The surface covered by the binder in this study was mostly helical, a patch of hydrophobic and polar side chains with several arginines among them. It belonged to a site-specific integrase from Actinomycetes, possibly a single domain of that protein, and the binder was a 120-residue nanobody.

Target sequence: MTAIASTVQSFFLERLTMQRRASEHTIAAYRDTMRLLLAFMEQRTHRAPSRLDWTDLDADAICAFLDHLENDRANSARTRNARLTAIRSLFSYAALRHPEHAALIAQVLAIPPKRFDKAIVCFLDARGRCDACRC

Starting nanobody: DVQLVESGGGLVQPGGSLRLSCAASGDTSGINYMGWYRQAPGKQRELVATILSDGGTFYADSVKGRFTISRDNAKNTVYLQMNSLRPEDTAVYYCNASGDVLRPDGLNYWGQGTLVTVSS

The two are predicted to dock like this:
Amino acid sequence: MTAIASTVQSFFLERLTMQRRASEHTIAAYRDTMRLLLAFMEQRTHRAPSRLDWTDLDADAICAFLDHLENDRANSARTRNARLTAIRSLFSYAALRHPEHAALIAQVLAIPPKRFDKAIVCFLDARGRCDACRC
Amino acid sequence: DVQLVESGGGLVQPGGSLRLSCAASGDTSGINYMGWYRQAPGKQRELVATILSDGGTFYADSVKGRFTISRDNAKNTVYLQMNSLRPEDTAVYYCNASGDVLRPDGLNYWGQGTLVTVSS
């Protein structure tokens, strides 16, 4: 079992189910996010999900995934932020199990939710462009 | 196809101990974790302990420090050592073996359950 696969299993079993006692709805939503992320990473890397490594899941990859959700899957800012919440929850848990990836994980955890920055910054620029991932 | 057979349930006084066993038979090649669930009368089934194929173990807060899950790979058997038992541990205990948390409708096997009664 790869380190990613093991950590995802334990995240759902230990963190979500046993510790947080998350609702079935929350668990299903987080599962859906992880399945979408792994499918996106397969497209991006041309590697099967079983061959993914934590170094593949850097902040640039996560930002690209969030952009994909909005641009290619028509996700709202609210849905994008919900997906980011699931990813941040996984990476916070992963930080405890993977000190060797602390710098990569910290960068992913620093990705801000879009609604906080996008609406205000995009209006003030007056160009119609917004850099949502770098707020 | 996988069959799971639980054993070791019974009646015990508070503070006592029991050891549950779950023997797996058949083709276990797709199984990535095994665990113990319990269901008390009138309550929802809850996960109490799990063991991953890489040896990682996880416990519900209500049983941490009292229950220990372990695996004997040679016997294809998972154990739950239950110490310092309390009346609230009374439940039917079910063994589960599963392939992937991301695919809950995939490989997923359950035993028939074994009753644990903790009564003063």

Numbering runs sequentially along each chain and follows no antibody scheme. At the start, the nanobody's CDR3 loop lay against target V8, Q9, F12, L13, R31, M34 and R35. CDR1, CDR2 and framework residue L47 covered target residues between M1 and M18, along with R97.

All structures and binding effects here were predicted by a model, and experiments might show otherwise. Each candidate carried one substitution and was compared with the template, meaning the best design up to that point.

## Candidate 1: S53N

Binder S53, in CDR2, only grazed target M1. Asparagine in its place was disfavored by the calculation. N53 found no lasting partner, and binder T50 lost its contact with target M18, which suggests an indirect effect on how CDR2 sat.

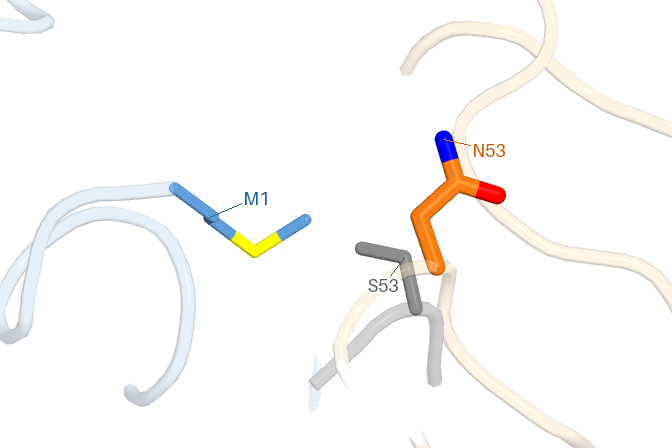
S53N near target M1, with the old side chain in gray, the new one in orange and the target in blue. Here and below, any dashes link polar atoms that lie close in one sampled model; a bond that most other predictions lack is treated as absent in the text.

## Candidate 2: Y33F

This substitution removed the hydroxyl from binder Y33, a CDR1 residue resting against target L13. Computed binding went down, and the nanobody could not be placed reliably. Since phenylalanine keeps the aromatic ring, the hydroxyl probably contributed something, although no hydrogen bond to the target had been seen for it.

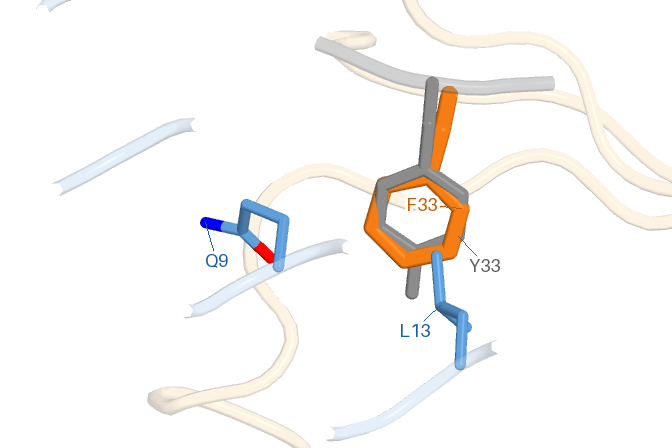
Y33F beside target Q9 and L13.

## Candidate 3: D54Y

In CDR2, binder D54 formed a hydrogen bond with target S6. With tyrosine there, the nanobody was predicted to bind much more weakly, and its position became uncertain. A short carboxylate is a good acceptor for a serine hydroxyl, and a long aromatic side chain probably could not reproduce that geometry.

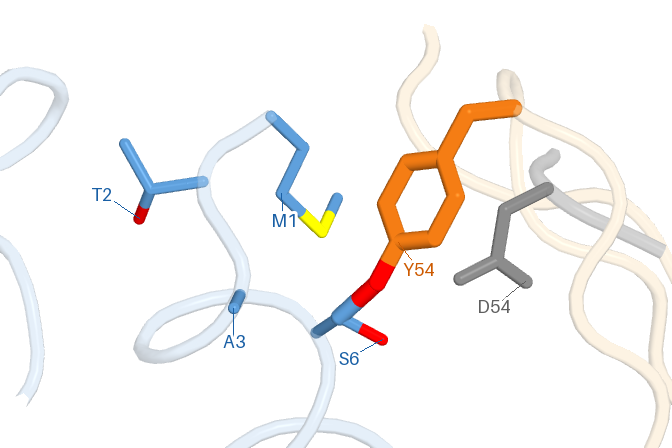
D54Y with target M1, T2, A3 and S6.

## Candidate 4: P104G

Glycine replaced binder P104, which leaned on target R31 from CDR3. Computed binding was essentially unchanged, and the substitution was not kept.

G104 only brushed target R31 and R35, and the nanobody shifted. Binder Y33, Q44 and R45 picked up target Q9, Q19 and M18, respectively, while binder N32 left target M1 and both Y33 and L47 left target L13. These gains and losses may have cancelled out.

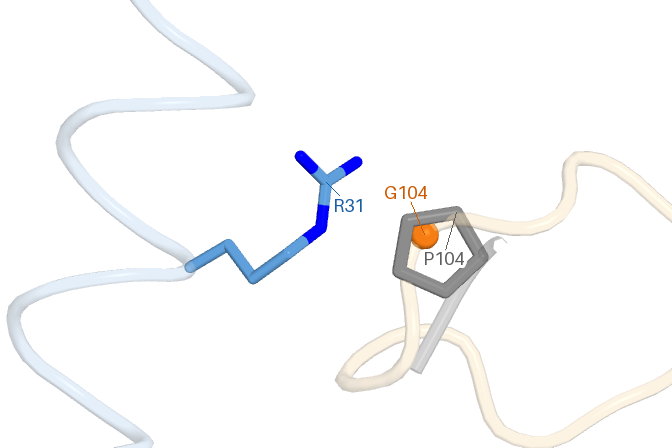
P104G next to target R31.

## Candidate 5: G99L

Binder G99, in CDR3, made only glancing contact with target Q9. The calculation strongly disfavored leucine here and gave no dependable complex. Glycine allows backbone angles that are difficult for other residues, so leucine may have distorted or crowded the loop.

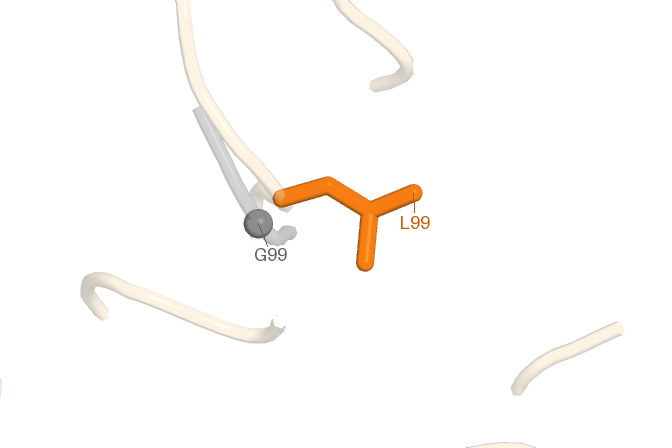
G99L, with no target residue near enough to draw.

## Candidate 6: V101A

Binder V101 nestled against target Q9, F12 and L13, while its backbone formed hydrogen bonds with target Q9 and R31. Trimming this CDR3 residue to alanine sent computed binding sharply down and left the binding mode unresolved. Alanine has the same backbone groups, so the likely cause was lost hydrophobic packing.

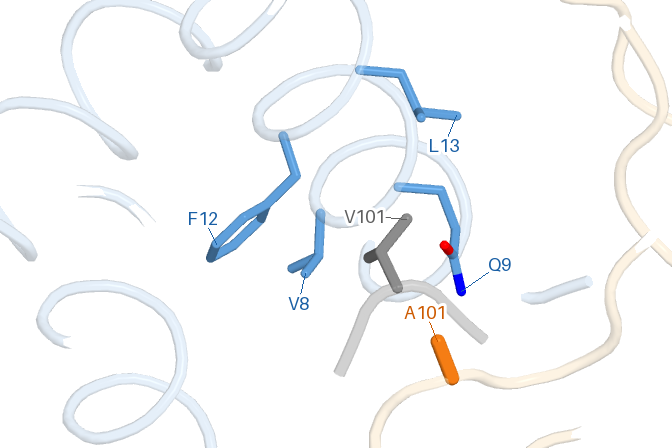
V101A overlaid on the template's pose, with target V8, Q9, F12 and L13.

## Candidate 7: L102T

The next CDR3 residue, L102, touched target V8, F12, R31 and M34 and made a backbone hydrogen bond to target R35. The threonine variant was predicted to bind far more weakly. No trustworthy arrangement emerged, but a shorter, partly polar side chain would be expected to fill this largely nonpolar site poorly.

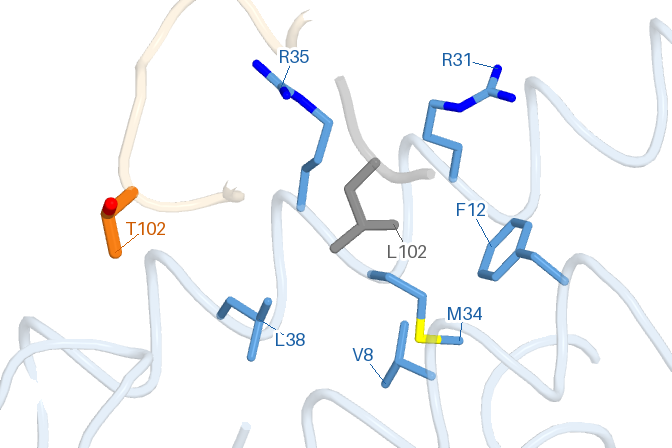
L102T superimposed on the template's pose, among target V8, F12, R31, M34, R35 and L38.

## Candidate 8: L102G

Glycine removed the same leucine's side chain from its place among target V8, F12, R31 and M34. Computed binding fell steeply, and the model could not settle on a complex. Both threonine and glycine gave up hydrophobic bulk, which points to that bulk as the important property at position 102.

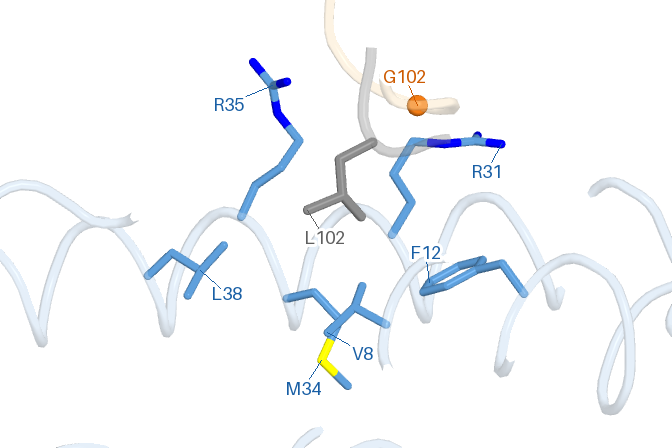
L102G overlaid on the template's pose, with target V8, F12, R31, M34, R35 and L38.

## Candidate 9: V101D

Aspartate put a negative charge where binder V101 had met target Q9, F12 and L13. It was heavily disfavored by the calculation, with no reliable placement. Shielding a carboxylate from water is costly, and nearby target R31 apparently did not compensate. As with alanine, valine's nonpolar contact was probably missed.

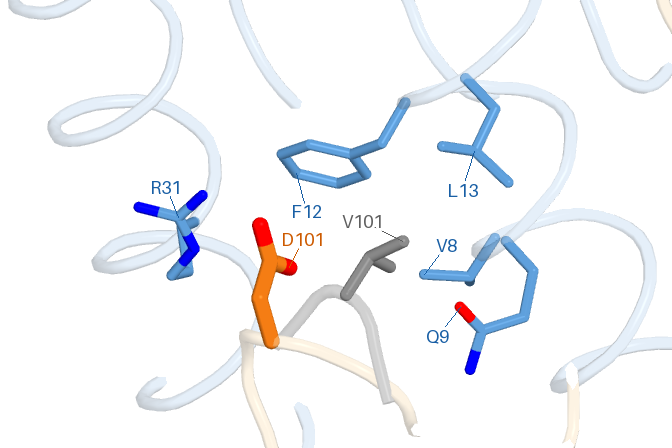
V101D set onto the template's pose, with target V8, Q9, F12, L13 and R31.

## Candidate 10: Y33L

Binder Y33, lying against target L13, was exchanged for leucine. Much weaker binding was predicted, and the interface was left undefined. The penalty exceeded that for phenylalanine, suggesting that both the ring and the hydroxyl mattered and that hydrophobicity alone was not enough.

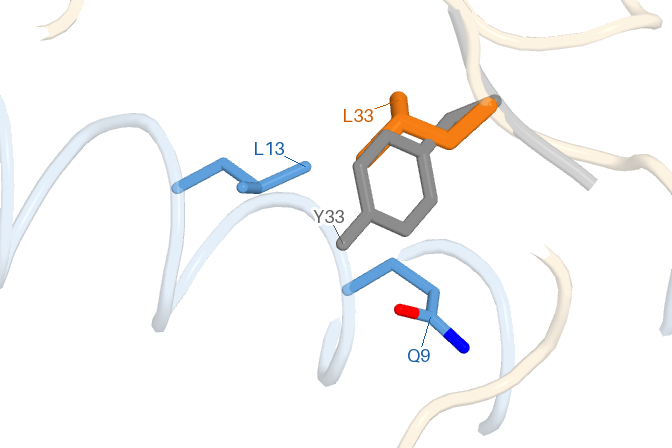
Y33L placed on the template's pose, beside target Q9 and L13.

## Candidate 11: D100S

Binder D100, in CDR3, was hydrogen-bonded to target Q9. When it became serine, computed binding dropped a long way, and the nanobody's orientation was in doubt. Serine can form hydrogen bonds too, but it may have lacked the reach or charge needed to hold this part of the loop in place.

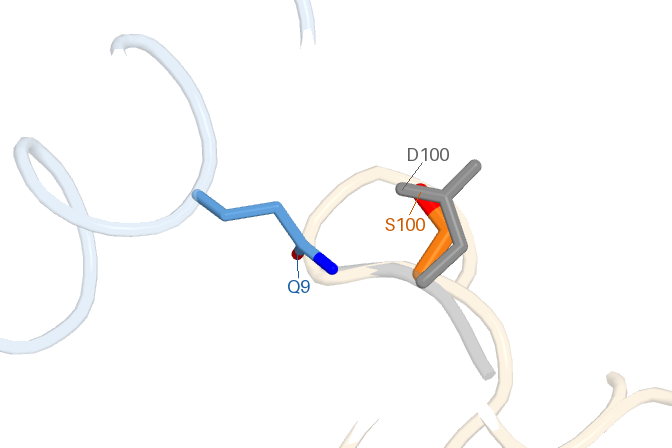
D100S near target Q9.

## Candidate 12: S98G

Binder S98, early in CDR3, had no persistent contact with the target. Glycine was favored by the calculation, and the S98G design became the template.

G98 made no steady contact either. Elsewhere, binder A60 reached target M18 and binder P104 reached target R35, while binder L47 lost target L13 and binder T50 lost both L13 and M18. These exchanges do not clearly explain the gain, though glycine may have let CDR3 adopt a less strained shape.

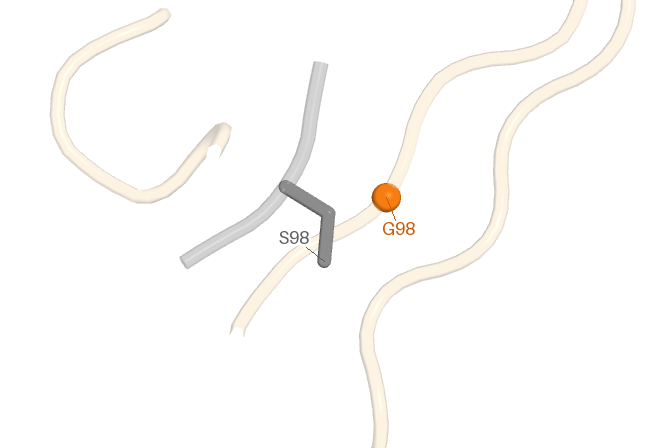
S98G, with no target residue within drawing range.

## Candidate 13: Y33L

Leucine was tested again at binder position 33, now alongside S98G, in a template whose tyrosine still contacted target L13. The calculation again disfavored it strongly and yielded no credible pose. The change in CDR3 had evidently not relaxed the preference for tyrosine.

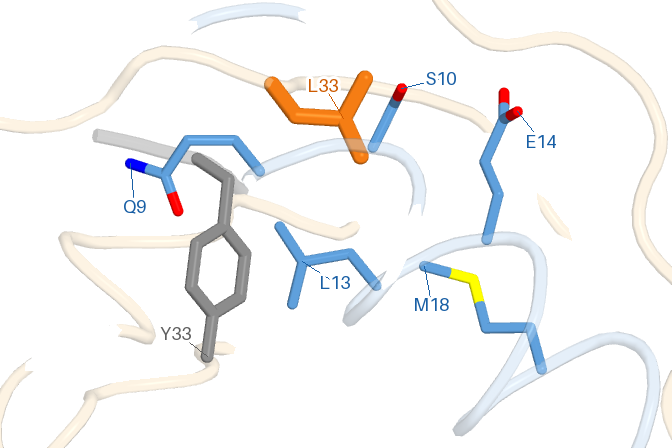
Y33L with target Q9, S10, L13, E14 and M18.

## Candidate 14: P104S

In the S98G template, binder P104 rested on target R35. Substituting serine lowered computed binding. S104 only skimmed R35, and binder L102 lost its contact with target R31, although binder D54 gained one with target M1. Looser packing around L102 is a plausible cause. Proline's rigidity alone is a less convincing explanation, because flexible glycine had been tolerated here in the earlier template.

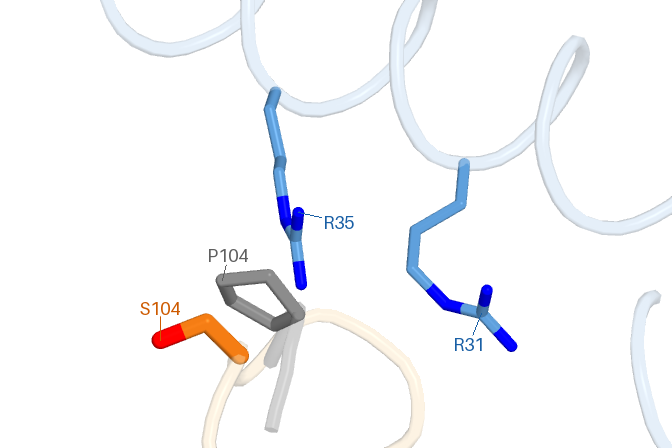
P104S near target R31 and R35.

## Candidate 15: G106I

Binder G106, late in CDR3, had no stable partner on the target. With isoleucine there, the nanobody was predicted to bind more tightly, and S98G/G106I became the template.

I106 did not engage the target steadily itself. However, binder L47 regained target L13, T50 regained target M18, and V101 added target V8, while the contacts of binder A60 with M18 and P104 with R35 disappeared. The branched side chain may have restricted the loop in a way that seated the hydrophobic residues better.

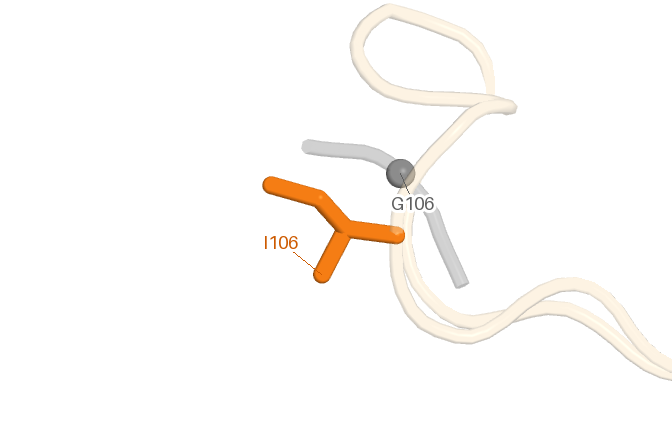
G106I, with the previous binder overlaid on the new pose and no target residue close enough to show.

## Candidate 16: D100E

In this template, binder D100 made only marginal contact with target Q9. Glutamate, which keeps the charge and adds one methylene group, brought computed binding down sharply, so the template stayed. No well-defined complex was obtained, and so faint a contact hardly explains the loss. Taken with D100S, the result suggests that aspartate's exact geometry helped organize the loop.

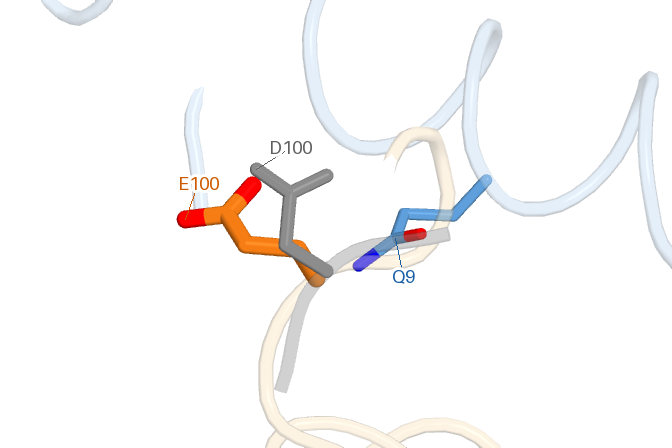
D100E superimposed on the template's pose, near target Q9.

## What the predictions favored

The best design overall was S98G/G106I: DVQLVESGGGLVQPGGSLRLSCAASGDTSGINYMGWYRQAPGKQRELVATILSDGGTFYADSVKGRFTISRDNAKNTVYLQMNSLRPEDTAVYYCNAGGDVLRPDILNYWGQGTLVTVSS

The calculation favored it far above the starting nanobody, although its interface was modelled with only moderate confidence.

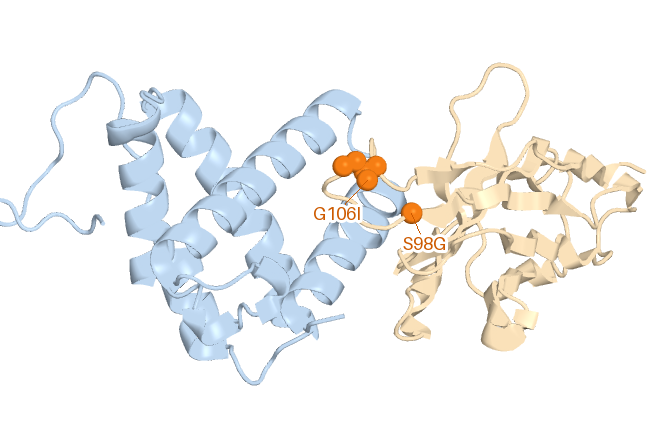
The whole final complex, with the target in pale blue, the binder in pale orange and the S98G and G106I positions as orange spheres.

The predictions favored a binder that presented hydrophobic side chains, V101 and L102, to the patch around target V8, F12, L13 and M34, with backbone hydrogen bonds from G99 to target Q9 and from V101 to target Q9 and R31. They also preferred tyrosine at 33 against target Q9 and L13, aspartate at 54 for target S6, and aspartate at 100. Binder L47, T50 and F58 covered the area around target M18, and binder E46 formed a salt bridge with target R21, but these positions were never varied. Neither was binder R103, which sat near the like charge of target R35.

Both gains came from CDR3 positions without steady target contact, glycine at 98 and isoleucine at 106, probably through loop shape. The changes to avoid, according to the calculation, were smaller or more polar residues at 101 and 102, bulk at 54 or 99, loss of the hydroxyl or ring at 33, asparagine at 53, serine at 104, and even a conservative replacement of D100.